Substitutions in an antibody against an antirestriction protein

The target is an antirestriction protein from Burkholderiales: MPETTQAESLVPVARLVSDAERMDFLPFYFGPRLMALGEHEVYCWMGELCKDYRGGFWNFYEVSNGGFYMAPATAQRFQVAVEGNGFEGELSADAAGIVATLFTLSHLCFAEGAKGDGGAALVDSFHALRDFVSTHPEAALILRAID

The starting Fv, with heavy (H:) and light (L:) chains each numbered sequentially, is: VH: EVQLVQSGAEVKKPGASVKVSCKASGYDITDYEIYWVRQAPGQGLEWIGEIDPERGGTNFNEKFKSRATLTVDTSTSTAYLELSSLRSEDTAVYYCARPRLRDYWGQGTLVTVSS VL: DIQMTQSPSSLSASVGDRVTITCKASQNVRRQLAWFQQKPGKAPKGLIRSATRLLSGVPSRFSGSGSGTDFTLTISSLQPEDFATYYCQQSYSTPWTFGQGTKVEIK

This is the structural model for those sequences.
């Protein structure tokens, strides 16, 4: 078997955070001062974007390039509508979670960008997650939703 | 509880090869990358490479790329570093690590290369 | 390869002191910088990833800052258990190079 190429090892990949490490995720990525607000904002964005969202369990994902996201742990597909840019479309729970997370990071990092290194870290995570989107099966829809 | 347990110390002659094992327990080895780092006596840390156990992809420090092989046996939950054409400069403690939200390291494996 | 240069090479400080260690990259590494602690005879322990993000179980007296080429690890109130050597590492461009280390001795 040929060796895996360097191109595959350079492509960002998402990994599910295990049950044992779930409690570490939010304080690590949002920081202890923003973790409650960050989590709340993700769920609020999901509710605003997806009128058929009814709560449930969420998975947490780390991306190998420093990005992260949260997504509902369900096979349900969601009807996503973005008021600001007119996007309407159906997305998987994973893709909808990525969209909600990108909106959250965009909002929080704008507010935090004037306050130092915490805001800068959220800016980096936004860009890393956005870079990851290019490899996602629903990339075109996600990119249109966040346009 | 997550643990990385490495094989015991090795003494090798120049030109030989060594294979260091790193057995993971307390988690599914395919869920996380495995990092390999070494430290010569009294010196700093040097990254050797990493392996993605799920996909088999590797990244290497170019210094080691021609002599190092990283593998994972998922059936035994064990990662391996093999370093060939050993030189006295390869004398070091070799560590495996699993980076991420929690940082786990093996206890280190001393490899001594002497003529 | 990206060179990582730490300052100082060593320092002595008292319990309760604020300690600052710097790390300079030879090229822009964005915020892809980690900090490690190592005690004699032990494996390294990760403290910080992405320049500013504390790993789980790391005391809040540790903080990281910086971006680009200039980075800082700060210990706000040095404790006796913080006697160790500290390393930075960049993960922007392979090989993931480490700094040469900073030894912190407690008086």
């Amino acid at each position: 078997m040929p060796e895996t190429t360097q191109a595959e090892s350079l492509v960002p990949v998402a990994r599910l955070v295990s049950d044992a490490e779930r409690m570490d995720f939010l304080p690590f990525y949002f920081g202890p001062r923003l973790m409650a607000l960050g989590e709340h904002e993700v769920y609020c964005w999901m509710g605003e974007l997806c009128k058929d969202y009814r709560g449930g369990f969420w998975n947490f994902y780390e991306v190998s390039n420093g990005g992260f996201y949260m997504a509902p742990a369900t096979a349900q597909r969601f009807q996503v509508a973005v008021e600001g840019n007119g996007f309407e479309g159906e997305l998987s729970a994973d893709a909808a979670g990525i969209v909600a997370t990108l909106f959250t990071l965009s909002h929080l990092c704008f507010a935090e960008g004037a306050k130092g290194d915490g805001g800068a870290a959220l800016v980096d995570s936004f860009h890393a997650l956005r870079d990851f989107v290019s490899t996602h099966p629903e990339a075109a829809l996600i990119l249109r939703a966040i346009d | 509880e997550v643990q990385l347990v490495q094989s015991g110390a090795e003494v090798k002659k120049p030109g030989a090869s060594v294979k260091v094992s790193c057995k993971a327990s307390g988690y599914d080895i395919t869920d996380y990358e495995i990092y390999w780092v070494r430290q010569a006596p009294g010196q700093g840390l040097e990254w050797i490479g990493e392996i993605d156990p799920e996909r088999g992809g590797t990244n290497f420090n170019e210094k080691f790329k021609s002599r190092a092989t990283l593998t994972v046996d998922t059936s035994t939950s064990t990662a391996y570093l093999e370093l060939s054409s050993l030189r006295s400069e390869d004398t070091a403690v070799y560590y495996c690590a699993r980076p991420r939200l929690r940082d786990y390291w093996g206890q280190g494996t001393l490899v001594t290369v002497s003529s | 390869d990206i060179q990582m240069t730490q300052s100082p090479s060593s320092l002595s400080a008292s319990v309760g002191d604020r300690v600052t260690i710097t790390c300079k990259a030879s090229q822009n590494v964005r915020r892809q910088l980690a900090w490690f602690q190592q005690k004699p005879g032990k494996a390294p322990k990760g403290l910080i990833r992405s320049a500013t993000r504390l790993l789980s179980g790391v005391p809040s007296r540790f903080s990281g800052s910086g971006s680009g080429t200039d980075f800082t690890l700060t210990i706000s109130s040095l404790q006796p258990e913080d006697f160790a050597t500290y390393y930075c590492q960049q993960s922007y461009s392979t090989p993931w190079t480490f700094g040469q280390g900073t030894k912190v001795e407690i008086k």

However plausible they look, all structures and binding effects here are predictions, not measurements.

1. Problem: Do H:R102K and L:S56L leave predicted affinity intact? Solution: No, it drops. In CDR-H3, H:Lys102 keeps arginine's salt bridge to target Asp24 but loses the backbone hydrogen bond to Glu21. In CDR-L2, L:Leu56 reaches target Phe28 but cannot hydrogen-bond to Asp24 as serine does. Either loss could matter, and the starting design remains the parent sequence.

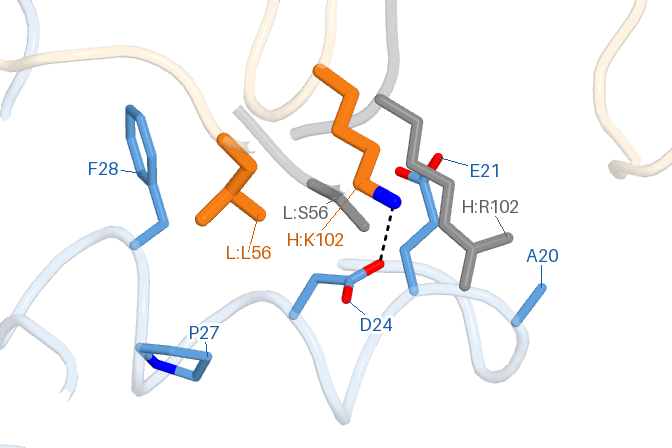
H:R102K and L:S56L near target Glu21, Asp24 and Phe28, with old side chains gray, new ones orange and target residues blue. Each close-up shows one of several predicted models, with close polar atoms joined by dashes; only those that persist from model to model count as bonds in the text.

2. Problem: Is the predicted effect of L:T52S on affinity positive, negative or null? Solution: Positive. This CDR-L2 position still rests against target Asp117, which gains hydrogen bonds involving L:Arg31 and the L:Gly66 backbone. Shedding a methyl group may let the light chain settle closer. The substitution enters the parent sequence.

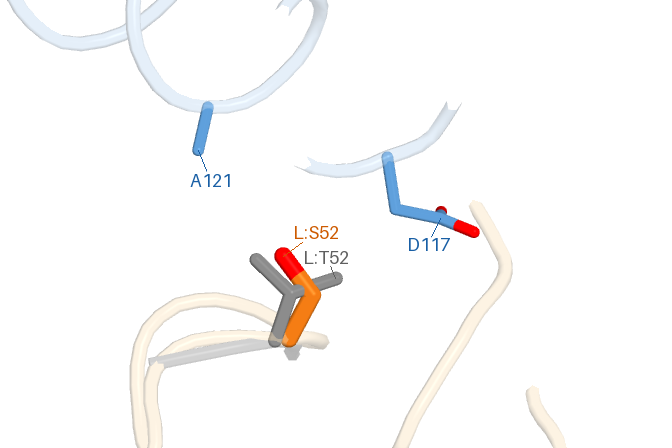
L:T52S beside target Asp117 and Ala121.

3. Problem: Would L:R53Y hurt how this binder sticks to the target? Solution: Yes, it is predicted to hurt badly. L:Arg53 in CDR-L2 lies against target Phe28, Tyr29 and Ala121, hydrogen-bonding to target backbone and Ser125. Tyrosine yields no reliable bound structure, perhaps because a rigid ring cannot replace arginine's flexible reach and hydrogen-bond donors. Arginine stays.

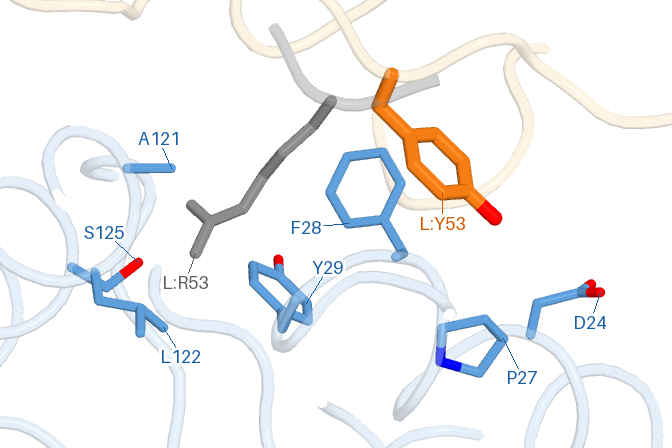
L:R53Y among target Phe28, Tyr29, Ala121 and Ser125.

4. Problem: What are H:N59L and L:V29I likely to do to predicted binding? Solution: Likely enhance it. In CDR-H2, H:Asn59 only grazes target Gln6 and Leu10, whereas leucine settles against Ala7, plausibly adding nonpolar contact. Position L:29 makes no lasting target contact either way. Credit cannot be divided, and both substitutions are kept.

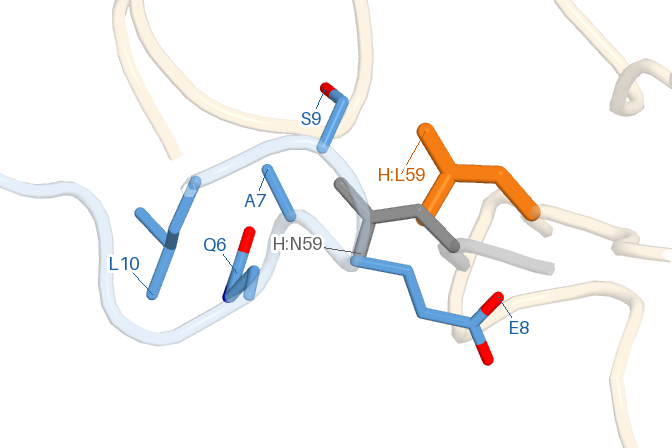
H:N59L beside target Gln6, Ala7 and Leu10.

5. Problem: Is the L:S56K variant a weaker or stronger partner for the target? Solution: Weaker, the prediction says. Serine's hydrogen bond to target Asp24 becomes a salt bridge, and L:Arg31 gains contact with Ala121. These contacts do not explain the decline. The parent sequence stands.

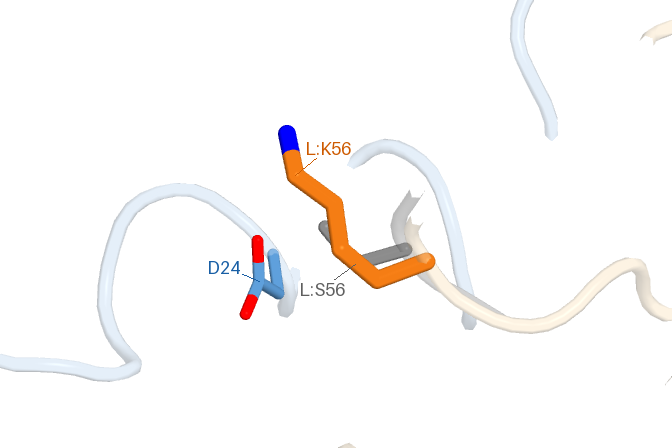
L:S56K beside target Asp24.

6. Problem: Do H:R98K, L:R31K and L:L55F sacrifice predicted binding strength? Solution: Yes, a great deal. H:Lys98 still pairs with target Glu21, and L:Phe55, like leucine, merely brushes Phe28. In CDR-L1, however, L:Arg31 bridges target Asp117 and Asp124, while lysine holds only Asp124. L:Gly66 also releases Asp117. Arginine's broader charged tip may matter, though no substitution is isolated. All are discarded.

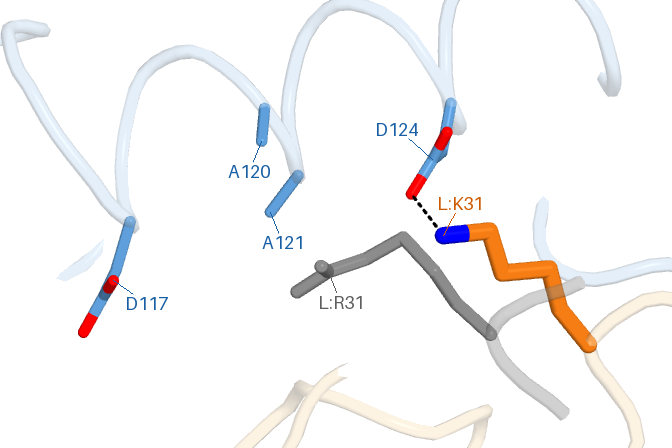
L:R31K near target Asp117, Ala120 and Asp124.

7. Problem: Do H:E33N, L:S52T and L:R53Y leave predicted affinity intact? Solution: No, it falls sharply, with no dependable model of the complex. H:E33N removes the charge paired with target Arg15, L:S52T reverses round 2, and L:R53Y removes the arginine beside target Phe28 and Tyr29. That last substitution is damaging alone, so we learn little about the others. None is kept.

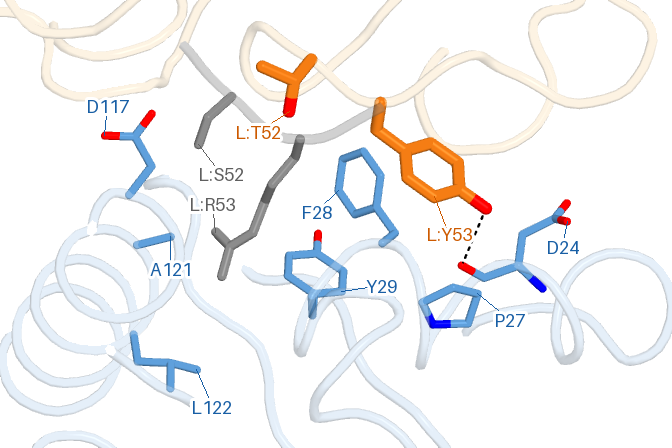
L:R53Y and L:S52T near target Phe28, Tyr29 and Asp117.

8. Problem: Is the predicted effect of H:G57A, L:S56K and L:S93A positive, negative or null? Solution: Positive. L:Lys56 touches target Asp24 without serine's hydrogen bond, neither alanine holds the target, and L:Arg30 replaces L:Arg31 in pairing with Asp124. Since L:S56K alone is unfavorable, the gain presumably depends on one or both alanines, though the contacts do not show how. All three join the parent sequence.

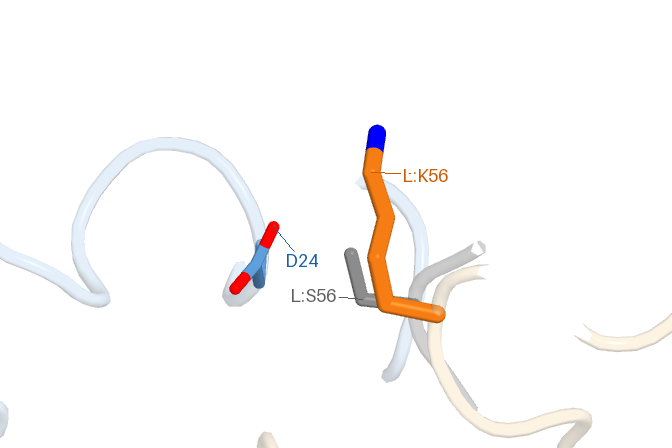
L:S56K next to target Asp24.

9. Problem: Would H:Y32Q and L:R31H hurt how this binder sticks? Solution: Yes, they are predicted to hurt. In CDR-H1, glutamine keeps tyrosine's hydrogen bond to target Glu21 but loses the one to Ser18. L:His31 hydrogen-bonds to target Asp124 but gives up Asp117, Ala120 and Ala121. Shorter and mostly neutral, histidine probably suits this acidic patch poorly, although either substitution could be responsible. Neither is kept.

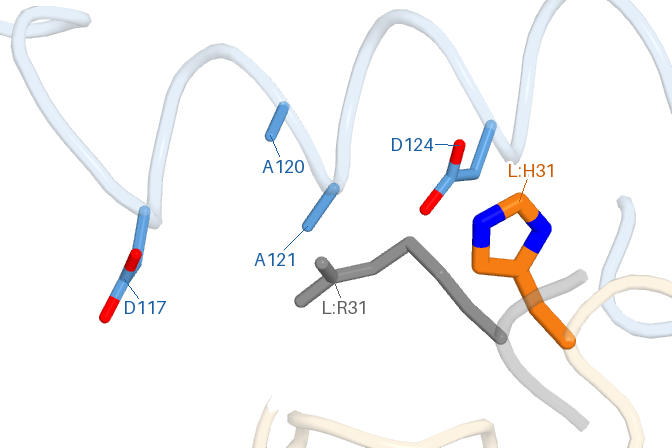
L:R31H near target Asp117, Ala120, Ala121 and Asp124.

10. Problem: What is H:Y32L likely to do to predicted binding? Solution: Likely diminish it. Tyrosine hydrogen-bonds to target Ser18 and Glu21, while leucine makes no persistent contact. A branched, nonpolar side chain may be awkward at this polar spot, adding bulk without gaining a partner. The parent sequence is unchanged.

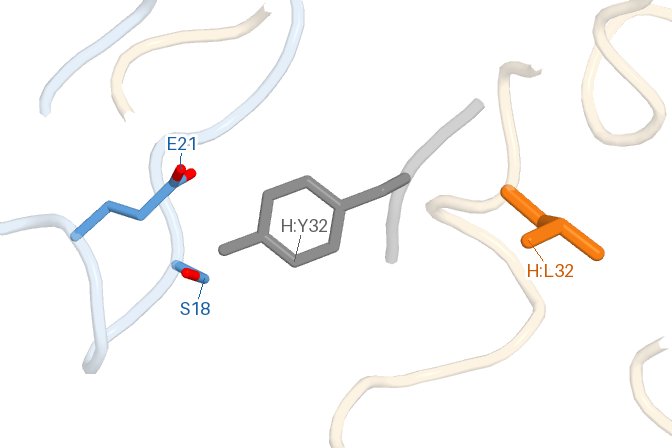
H:Y32L near target Ser18 and Glu21.

11. Problem: Is the variant with H:R55M, L:R30K and L:R53L a weaker or stronger partner? Solution: Much weaker, by prediction, and no trustworthy bound structure emerges. In the parent sequence, H:Arg55 contacts target Val13 and Ala14, L:Arg30 holds Asn65 and Asp124, and L:Arg53 engages Phe28, Tyr29 and Ser125. Round 3 makes the loss of L:Arg53 a suspect, but blame cannot be assigned. All three arginines stay.

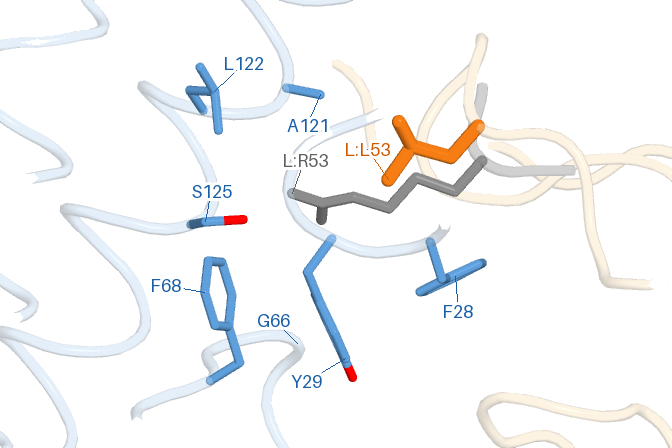
L:R53L among target Phe28, Tyr29, Ala121 and Ser125.

12. Problem: Do H:Y32G and H:P99L sacrifice predicted binding strength? Solution: No, strength improves. H:Gly32 abandons target Ser18 and Glu21 and only skims Arg15, while H:99 in CDR-H3 has no stable target contact before or after. L:Arg31 regains target Asp124 from L:Arg30, and L:Arg53 adds a hydrogen bond to the Ala121 backbone. Removing a ring and a proline may let the loops resettle. Both are kept, with neither credited alone.

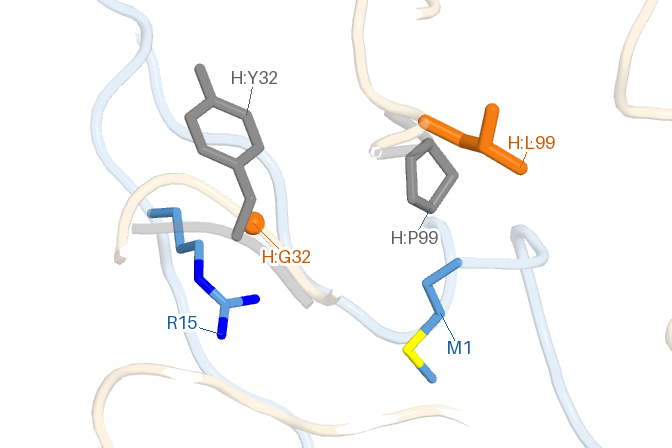
H:Y32G and H:P99L with target Met1 and Arg15, the old binder overlaid on the new pose.

13. Problem: Does H:G32L leave predicted affinity intact? Solution: No, it drops steeply. Leucine loses glycine's faint touch on target Arg15, and H:Arg102 loses its hydrogen bond to the Ala20 backbone. Leucine has now fared worse than both tyrosine and glycine, suggesting that its shape disturbs the neighboring loops. Glycine stays.

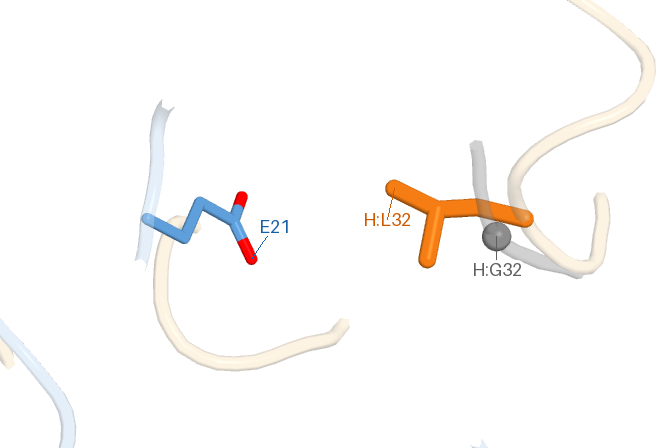
H:G32L near target Glu21, the old binder overlaid on the new pose.

14. Problem: Is the predicted effect of H:D31N and H:R102I positive, negative or null? Solution: Negative. H:Asn31 removes a like charge near target Glu21 and hydrogen-bonds to the Leu16 backbone, which H:Arg100 releases. H:Ile102 contacts Glu21 but forfeits arginine's hydrogen bond to Ala20 and salt bridge to Asp24. Those losses may outweigh the relief from repulsion. Both substitutions are dropped.

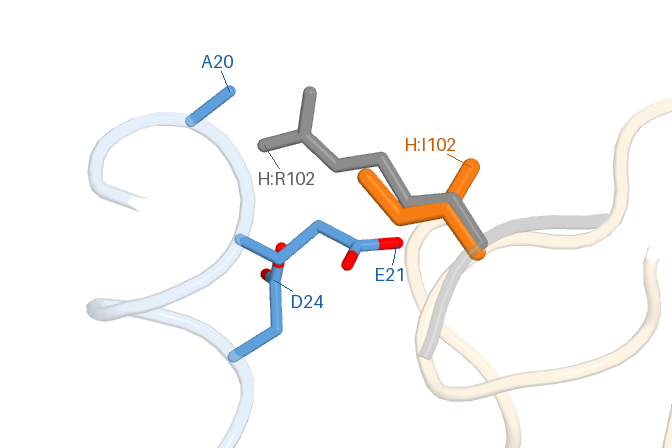
H:R102I near target Ala20, Glu21 and Asp24.

15. Problem: Would H:E33V and H:L101Y hurt how this binder sticks? Solution: Yes, severely, according to the prediction. Valine loses the H:Glu33 salt bridge to target Arg15. In CDR-H3, H:Leu101 nestles among target Val17, Phe25 and Phe28. Tyrosine reaches Tyr29 and hydrogen-bonds to Glu62, but leaves Val17, while H:Arg100 lets go of Arg15 and Leu16. Lost charge pairing and crowding are both plausible causes. Neither substitution is kept.

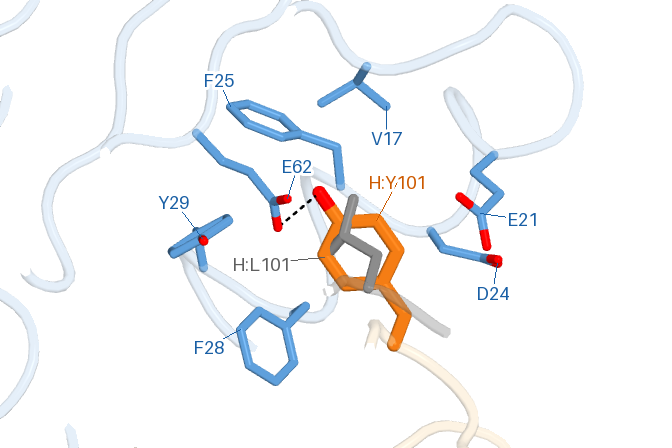
H:L101Y among target Val17, Phe25, Phe28, Tyr29 and Glu62.

16. Problem: What are H:L101Y and L:Q32L likely to do to predicted binding? Solution: Likely diminish it greatly. Tyrosine keeps leucine's contacts and adds target Tyr29 and a hydrogen bond to Glu62, yet H:Arg102 loses Ala20 and Glu21. L:Leu32 just brushes target Asn65, where glutamine has no lasting contact. Though never tested alone, H:Tyr101 accompanies large losses here and in round 15, suggesting it is too bulky. The parent sequence stands.

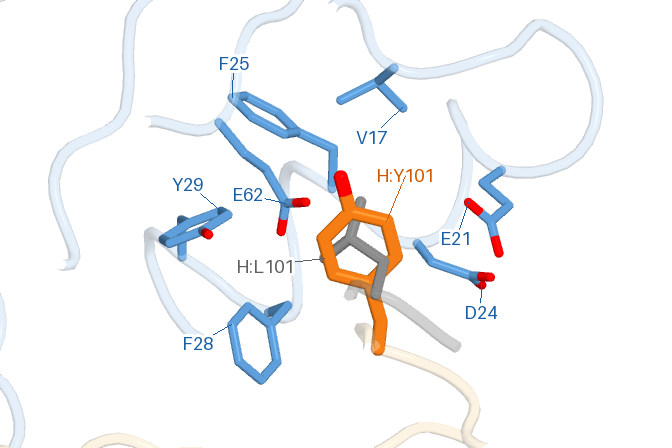
H:L101Y surrounded by target Val17, Glu21, Phe25, Phe28 and Glu62.

17. Problem: Is the variant with H:E50D and L:Y92N a weaker or stronger partner? Solution: Apparently neither, as predicted binding is about the same. The shorter H:Asp50 no longer reaches target Leu10, and L:Asn92 loses tyrosine's glancing contact with Gln6. These contacts may matter little, or new backbone hydrogen bonds from H:Leu101 and H:Arg102 to target Glu21 may compensate. The parent sequence is retained.

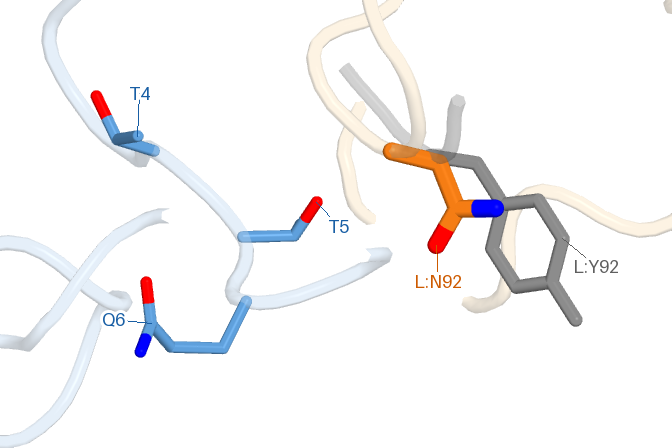
L:Y92N near target Thr4, Thr5 and Gln6.

The best design comes from round 12 and is predicted to bind far better than the start, with a confidently modelled interface. It carries H:Y32G, H:G57A, H:N59L, H:P99L, L:V29I, L:T52S, L:S56K and L:S93A: VH: EVQLVQSGAEVKKPGASVKVSCKASGYDITDGEIYWVRQAPGQGLEWIGEIDPERGATLFNEKFKSRATLTVDTSTSTAYLELSSLRSEDTAVYYCARLRLRDYWGQGTLVTVSS VL: DIQMTQSPSSLSASVGDRVTITCKASQNIRRQLAWFQQKPGKAPKGLIRSASRLLKGVPSRFSGSGSGTDFTLTISSLQPEDFATYYCQQSYATPWTFGQGTKVEIK

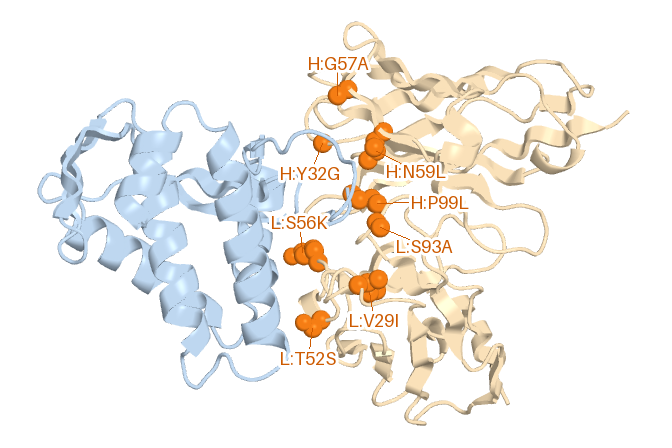
The final complex, with the target pale blue, the binder pale orange and side chains differing from the start as orange spheres.

What does this target want? The predictions favor a compact hydrophobic side chain, H:Leu101, against target Val17, Phe25 and Phe28, with L:Arg53 alongside to hydrogen-bond to target backbone and Ser125. They favor arginines facing the acidic helices: H:Arg98 at target Glu21, H:Arg102 at Asp24, and L:Arg31 across Asp117 and Asp124. On the target's strands, H:Glu33 and H:Asp52 supply negative charge for Arg15, while H:Arg100 pairs with Glu62.

Around this core, the predictions favor a small serine at L:52 and, as parts of combinations, glycine at H:32, leucine at H:59 and lysine at L:56. They argue against tyrosine at L:53 and leucine at H:32 and, less directly, against tyrosine at H:101 or replacing L:Arg31 or H:Arg102, even with lysine. An added salt bridge or a larger contact surface does not by itself mean better predicted binding.